Antibody replacements against a MerR-family regulator

An arginine sits on a helix in the middle of this site, with acidic residues around it and a hydrophobic patch nearby. It belongs to the target, a MerR-family DNA-binding transcriptional regulator from Actinomycetes. All structures and outcomes here were computed rather than measured, by comparing how predicted interfaces ranked.

Target: MRIGEFAVRAGVSPRALRYYEQQGLLAARREANGYRAYEESDLRLVAEIRDLLAAGFTLEDTRPFVACLRAGHDSGAVCPDSVTVARRRLAEIDGEIRTLLTRRAEISAQLARACGGCAPGPAGRRPFDEGITR

Starting antibody Fv: VH: EVKLQQSGAELARPGTSVKLSCKASGYTFVVYNIQWIKQRPGQGLEWIGAVDTGTGSTRFSQKFKGKATLTADKSSSTAYMQLSSLSSEDSAVYFCARSRSGFFRGFLIDFIYWGQGTSVTVSA VL: DIVMTQSQKFMSTSIGDRVSITCKASQNIELLLAWYQQKPGQSPKLLIYSASNRHTGVPDRFIGSESGTDFTLTISNMQSEDLADYFCQQGYSNLWAFGAGTKLELK

Predicted complex (target, then binder):
Amino acid sequence: MRIGEFAVRAGVSPRALRYYEQQGLLAARREANGYRAYEESDLRLVAEIRDLLAAGFTLEDTRPFVACLRAGHDSGAVCPDSVTVARRRLAEIDGEIRTLLTRRAEISAQLARACGGCAPGPAGRRPFDEGITR
Amino acid sequence: EVKLQQSGAELARPGTSVKLSCKASGYTFVVYNIQWIKQRPGQGLEWIGAVDTGTGSTRFSQKFKGKATLTADKSSSTAYMQLSSLSSEDSAVYFCARSRSGFFRGFLIDFIYWGQGTSVTVSA
Amino acid sequence: DIVMTQSQKFMSTSIGDRVSITCKASQNIELLLAWYQQKPGQSPKLLIYSASNRHTGVPDRFIGSESGTDFTLTISNMQSEDLADYFCQQGYSNLWAFGAGTKLELK
């Protein structure tokens, strides 16, 4: 596949594909005429990068996942370097959750002081379990 | 635009095999997995297994190991399930469904797109 | 393996009622739970993902919630088109599991 067709099927711009190549995440084969050629299997590498970026991983973070897929594994997540990156991202998310819970508690406490239990009750309470975490 | 078209109803005798197909269109076949689900009349949904359409790797529910064989043909964008050694307990509707491959498979909206189902009837 | 238990196989209800369908996971699955609707002769349709998020086009009368390993699908103001089978499904492991289903019927 040439870069234009590949970009459409991969759901990314040709500029993004060139950038991924510059970063060593993709390796386009050169045809005899000098044009970049991509294999259908490369679509899976781009899909992995897109999914990881959407989850808040950096482009550099995607490298061990892509390398894992290139090594012939059927998941980018099974390799040790990928596990290390995933654990770090999970720890970052856990920290964000703790920060949000603290912010929620601070606002709740201020509301209790200002109102003595007259918190604005929505007409519709959350169904079934008020303890549902978000 | 995304469509999973399943093959027609099957009538089979005990001890034989049947091969069901699920033809995908409207998306890049090798980027998504195909899942297979069994539903007996009046009963719930049972997950059979999945094929990774890019690598050919398969996973199975323990109950269906040895019963089902899953394959995928990239050139026709078609997934197949073969059921072997048929018995009356294999009489059911069988669905295929699309799921993501890669890091997030099974974590997000996986089962939006389902095939219409294929009825398999096993009778003596 | 993760087992999903829907203890009520049938539920009788009336148009306009509030009905709640429950599903229990055998272990912690965090929020990785989906709800499906299936009408006779049709494929399942996704209603709720990640325990509480409505899929595109699903009416806001469908409400998903959770407490620990207990999950609930609530239909506020039941409509005639809501008479169907409802299934929960865990998305936590690569070995997916469905609940046995709950059928809503008119009284």

HC and LC denote the binder's heavy and light chains, each numbered sequentially. The parent is the best design at the time of each round.

At the start, HC Asp52 formed a salt bridge with that arginine, target Arg44, and HC Arg100 formed another with target Asp51. In CDR-H3, HC Phe103 and Phe104 lay against the hydrophobic patch. In CDR-H1, HC Val30 rested on target Glu40, and HC Val31 on target Leu43 and Ala47.

Round 1. Replacing LC leucine 31 with threonine left the ranking about level. The pose shifted, but neither the hydrophobic side chain nor the smaller polar one held a contact from this CDR-L1 position. The parent stayed.

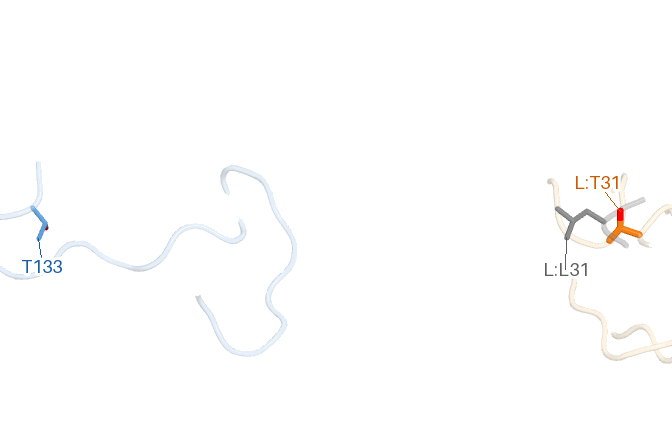
LC leucine 31 to threonine beside target Thr133, with the old side chain gray, the new one orange and the target blue. The close-ups each come from a single predicted structure, whose polar contacts are dashed; the text follows the consensus of the predictions, so the two can differ.

Round 2. HC glycine 102 to lysine produced a large predicted loss. This CDR-H3 glycine had only grazed target Glu48, and the variant could not be placed with confidence. A long cationic side chain may be awkward near target Arg44, despite the neighbouring acids. Glycine was kept.

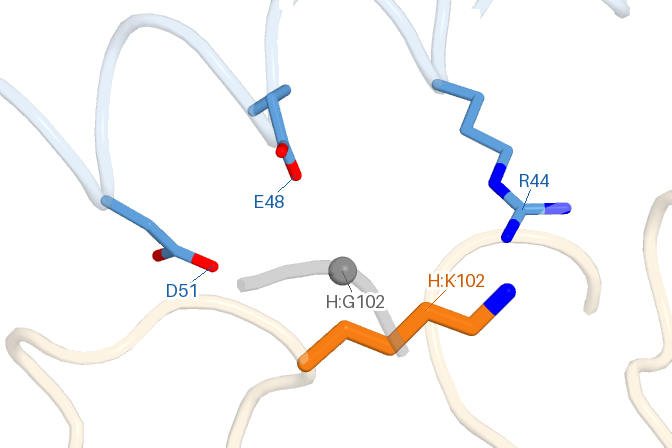
HC glycine 102 to lysine, overlaid on the parent's pose, with target Arg44, Glu48 and Asp51.

Round 3. HC phenylalanine 103 to lysine ranked far worse and was dropped. The ring had nestled against target Leu52, Phe57, Phe65 and Ala77, while the backbone hydrogen-bonded to target Glu48. Lysine gave no reliable pose, plausibly because burying a charge among hydrophobic residues is costly.

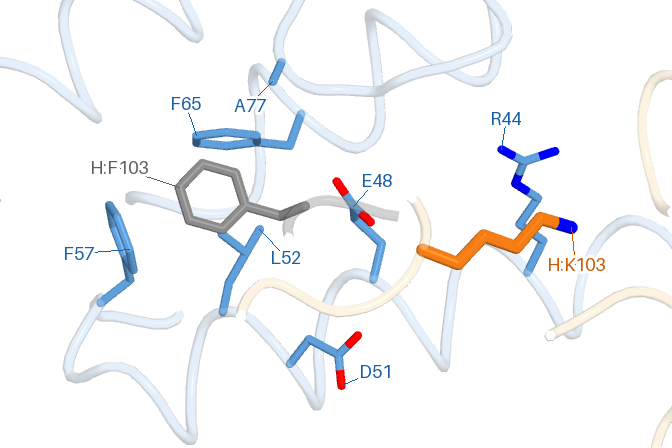
HC phenylalanine 103 to lysine, overlaid on the parent's pose, with target Glu48, Leu52, Phe57, Phe65 and Ala77.

Round 4. HC phenylalanine 111 to glutamate brought a predicted gain and became the parent. Neither residue steadily touched the target from this part of CDR-H3, and HC Thr28 lost its hydrogen bond to the backbone of target Arg9. The contacts did not explain the gain.

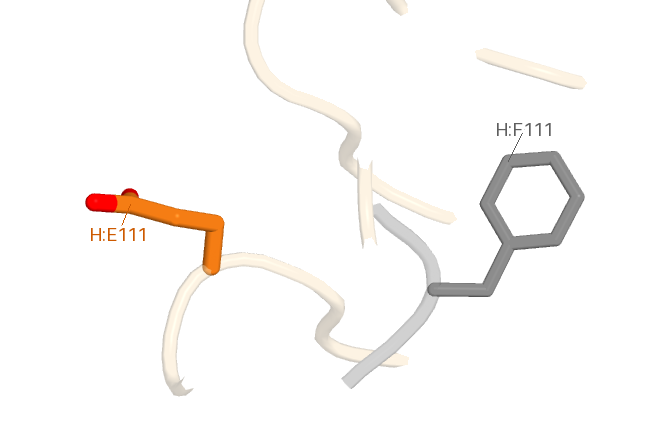
HC phenylalanine 111 to glutamate, with the old binder overlaid on the new pose and no target residue close enough to draw.

Round 5. HC glycine 54 to glutamine, together with HC phenylalanine 103 to isoleucine, ranked about even with the parent. In a shifted pose, the glutamine in CDR-H2 lay against target Ser41 and Arg44, where glycine had merely brushed the arginine. Isoleucine retained target Leu52 and Phe65 but lost Phe57, Ala77 and the bond to Glu48. Added and lost contacts may have cancelled, and neither replacement was kept.

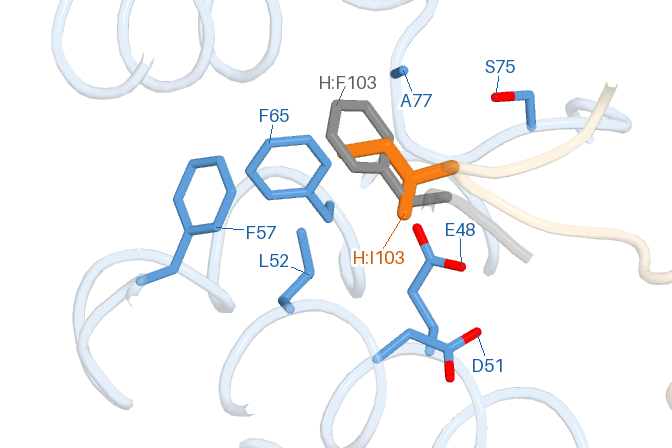
HC phenylalanine 103 to isoleucine among target Glu48, Leu52, Phe57, Phe65 and Ala77.

Round 6. Pairing HC serine 101 to glutamate with HC phenylalanine 103 to serine made little difference, so the parent stood. The glutamate gave up faint contacts with target Arg44 and Asp51. HC Ser103 hydrogen-bonded to target Glu48 and kept only Phe65 from the target's hydrophobic patch. As the pose moved, HC Thr28 regained its bond to target Arg9, and HC Phe104 left target Ala55. In this combination, the ring at HC 103 appeared dispensable.

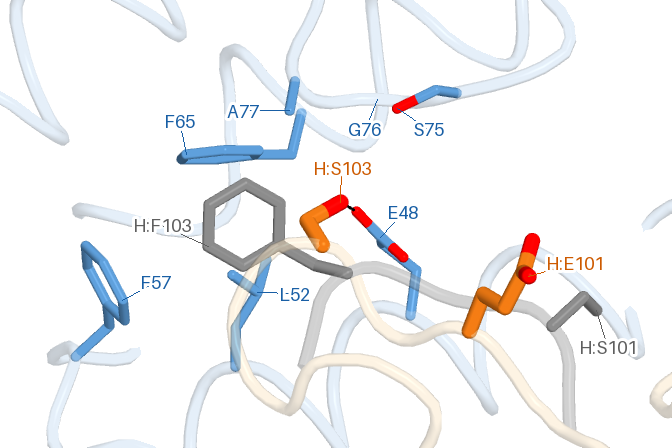
HC phenylalanine 103 to serine and HC serine 101 to glutamate, with target Glu48, Leu52, Phe57 and Phe65.

Round 7. HC valine 30 to isoleucine was essentially neutral and was not adopted. Both branched side chains leaned on target Glu40, so the extra carbon found no new partner.

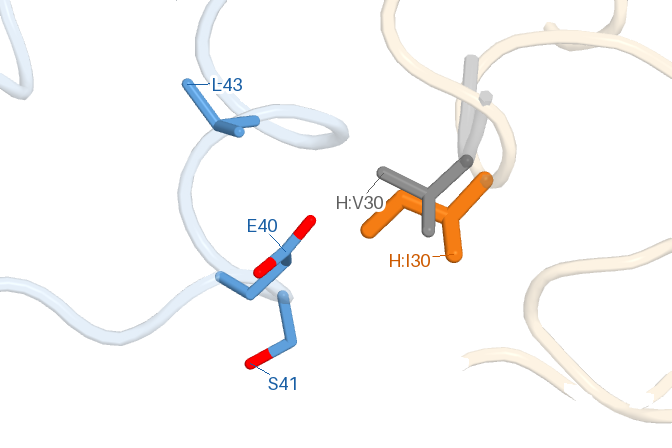
HC valine 30 to isoleucine beside target Glu40, Ser41 and Leu43.

Round 8. HC phenylalanine 103 to lysine, now on the parent carrying HC Glu111, gave a large predicted loss and was discarded. Where phenylalanine had covered the patch and bonded to target Glu48, lysine again left the pose uncertain. Since isoleucine and serine had been tolerated, albeit alongside other replacements, the long charged side chain seemed a likelier cause than the missing ring.

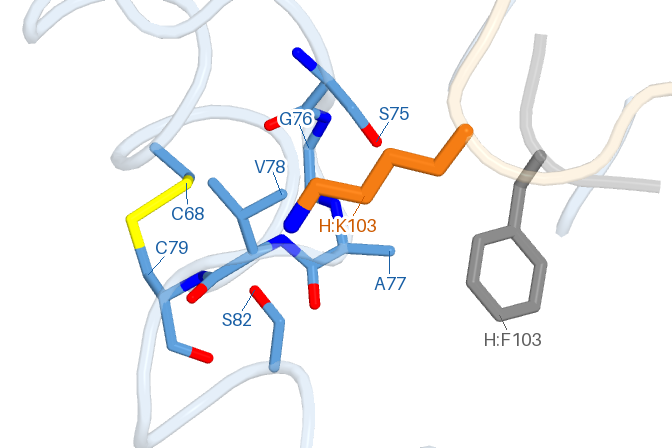
HC phenylalanine 103 to lysine, overlaid on the parent's pose, with target Cys68, Ser75, Ala77 and Val78.

Round 9. With HC glycine 102 to lysine and HC arginine 105 to histidine, the design ranked worse, and the parent remained. Lysine only skimmed target Glu48 and Asp51, forming no salt bridge, and HC Phe103 lost its backbone bond to target Glu48. Neither residue at HC 105 held a lasting contact. Round 2 made lysine the likelier culprit, though this pair did not separate the effects.

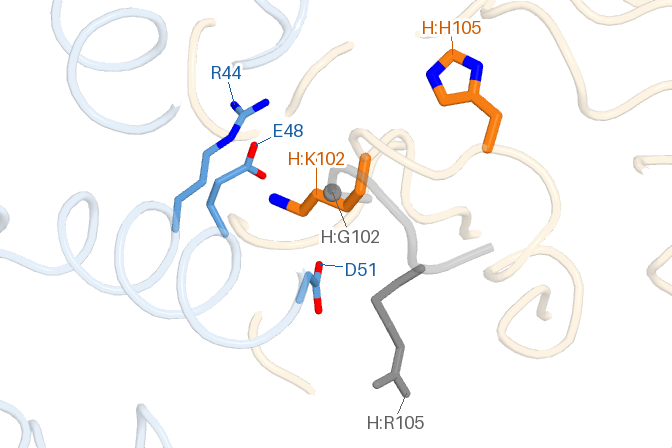
HC glycine 102 to lysine and HC arginine 105 to histidine, with target Arg44, Glu48 and Asp51.

Round 10. HC glycine 102 to leucine roughly tied with the parent and was not carried forward. Leucine settled on target Ala47 and Glu48, where glycine had hardly reached. In the shifted pose, HC Thr28 bonded to the backbone of target Arg9, HC Val30 met target Leu43, and HC Val31 met target Arg44. These additions earned no clear gain, but they suggested that bulk alone had not been lysine's problem.

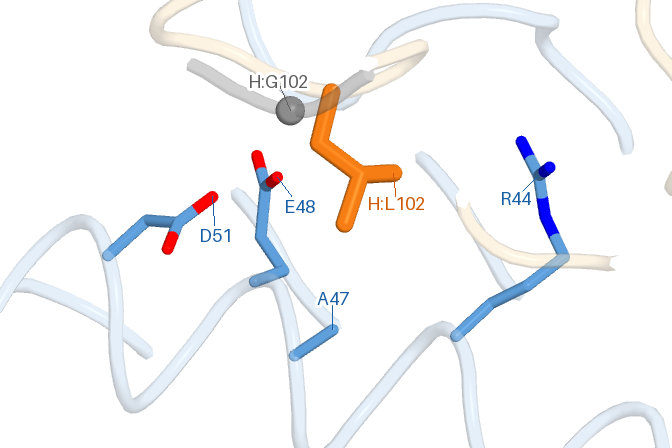
HC glycine 102 to leucine with target Arg44, Ala47, Glu48 and Asp51.

Round 11. HC threonine 53 to serine hardly moved the ranking, and threonine stayed. The replacement removed a methyl group from a CDR-H2 position that had no consistent target contact before or after.

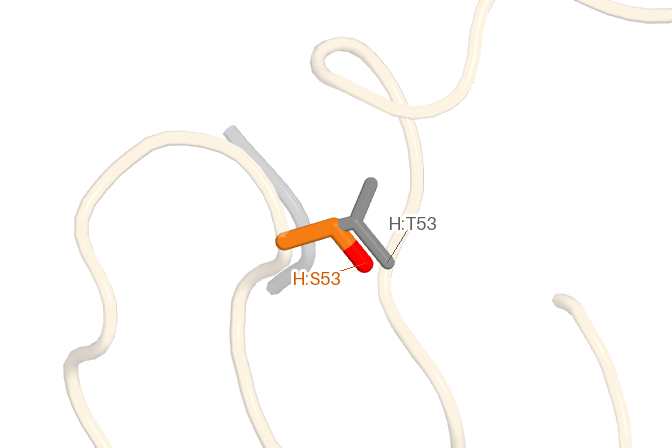
HC threonine 53 to serine, with no target residue near enough to show.

Round 12. HC aspartate 110 to lysine ranked better and became the parent. The pose shifted, but neither CDR-H3 side chain steadily engaged the target. Reversing the charge may have altered the loop's shape or longer-range electrostatics; direct contacts offered no explanation.

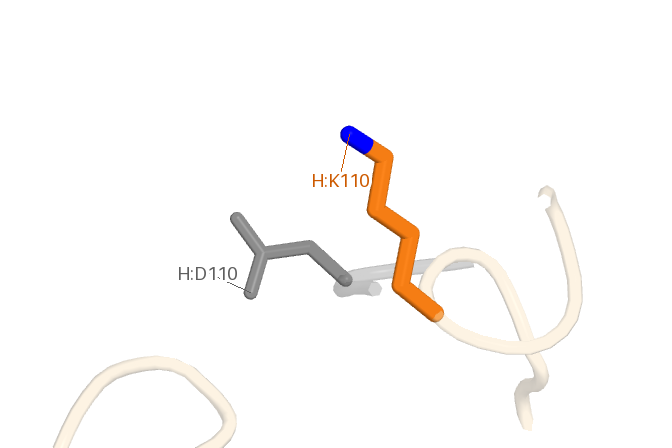
HC aspartate 110 to lysine, with no target residue within drawing range.

Round 13. HC leucine 108 to methionine plus LC serine 52 to asparagine resulted in a predicted loss, and both were dropped. The CDR-H3 leucine's light touch on target Asp51 disappeared and the pose moved, while the CDR-L2 position had no stable contact either way. Such small contact changes could not assign the loss to either replacement.

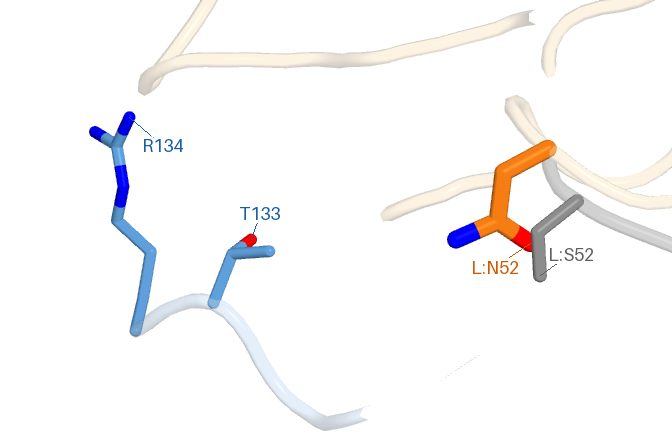
LC serine 52 to asparagine with target Thr133 and Arg134.

Round 14. HC glycine 54 to glutamate plus HC phenylalanine 107 to leucine yielded a predicted gain, and both entered the parent. Glutamate lay against target Arg44, which glycine had scarcely reached, while neither residue at HC 107 made a steady contact. HC Thr28 gained a hydrogen bond to target Arg9, and HC Val30 a backbone hydrogen bond to target Arg44. An acid suits an arginine's surroundings, but this one formed no salt bridge, and neither replacement was tested alone.

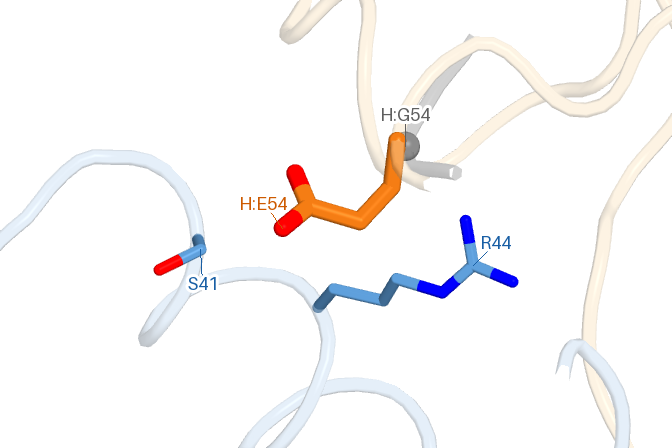
HC glycine 54 to glutamate beside target Ser41 and Arg44.

Round 15. HC valine 30 to isoleucine, on the updated parent, ranked about the same. Isoleucine preserved the contact with target Glu40 and the backbone bond to Arg44, and also reached target Ser41. That extra touch brought no evident benefit, so valine remained.

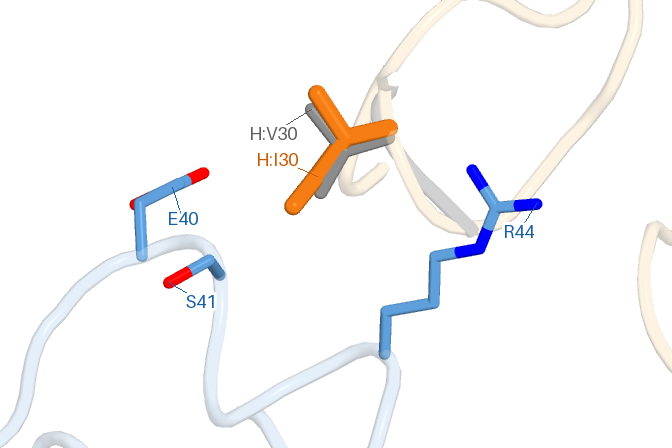
HC valine 30 to isoleucine with target Glu40, Ser41 and Arg44.

Round 16. LC asparagine 94 to aspartate had no appreciable effect and was not retained. Neither the amide nor the acid in CDR-L3 found a regular partner on the target.

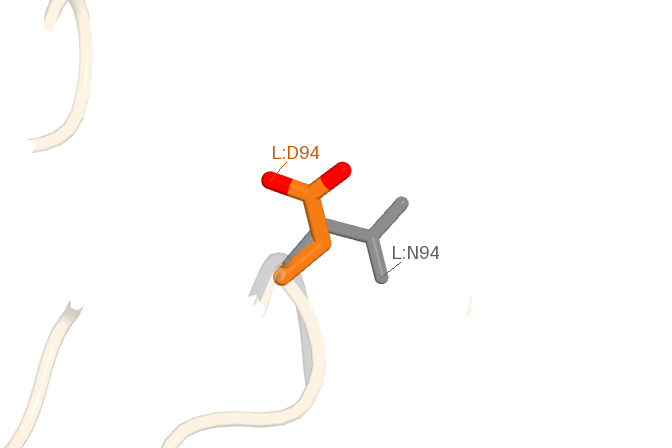
LC asparagine 94 to aspartate, with no target residue close enough to appear.

The best design came from round 14. It carried four HC replacements: glycine 54 to glutamate, phenylalanine 107 to leucine, aspartate 110 to lysine and phenylalanine 111 to glutamate. It ranked far better than the start, and its interface was predicted with moderate confidence.

Final design: VH: EVKLQQSGAELARPGTSVKLSCKASGYTFVVYNIQWIKQRPGQGLEWIGAVDTETGSTRFSQKFKGKATLTADKSSSTAYMQLSSLSSEDSAVYFCARSRSGFFRGLLIKEIYWGQGTSVTVSA VL: DIVMTQSQKFMSTSIGDRVSITCKASQNIELLLAWYQQKPGQSPKLLIYSASNRHTGVPDRFIGSESGTDFTLTISNMQSEDLADYFCQQGYSNLWAFGAGTKLELK

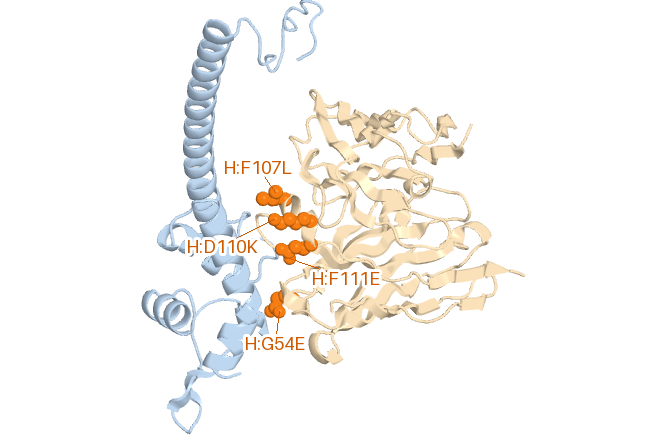
The whole final complex, with the target pale blue, the binder pale orange and side chains that differ from the start as orange spheres.

The predictions favored a heavy-chain interface with complementary partners for the target's charges. Target Arg44 was met by two acids, HC Asp52 in a salt bridge and HC Glu54 through packing. Target Asp51 paired with HC Arg100, and target Asp74 with HC Arg59 and the hydrogen-bonding HC Ser57, although HC Asp52 also put a like charge near it. In CDR-H1, HC Thr28 bonded to target Arg9, and small branched side chains at HC 30 and 31 sufficed against target Glu40 and Leu43. HC Phe103 and Phe104 together covered target Leu52, Ala55, Phe57, Phe65, Ala77 and Ala86. Many of these binder positions were never varied, so their roles rested on modelled contacts alone.

At HC 102 and 103, the predictions favored uncharged side chains, with lysine the one to avoid. They also preferred lysine at HC 110 and glutamate at HC 111 despite the lack of steady contacts there, whereas extra hydrophobic bulk at HC 30 or 102 brought no clear predicted gain.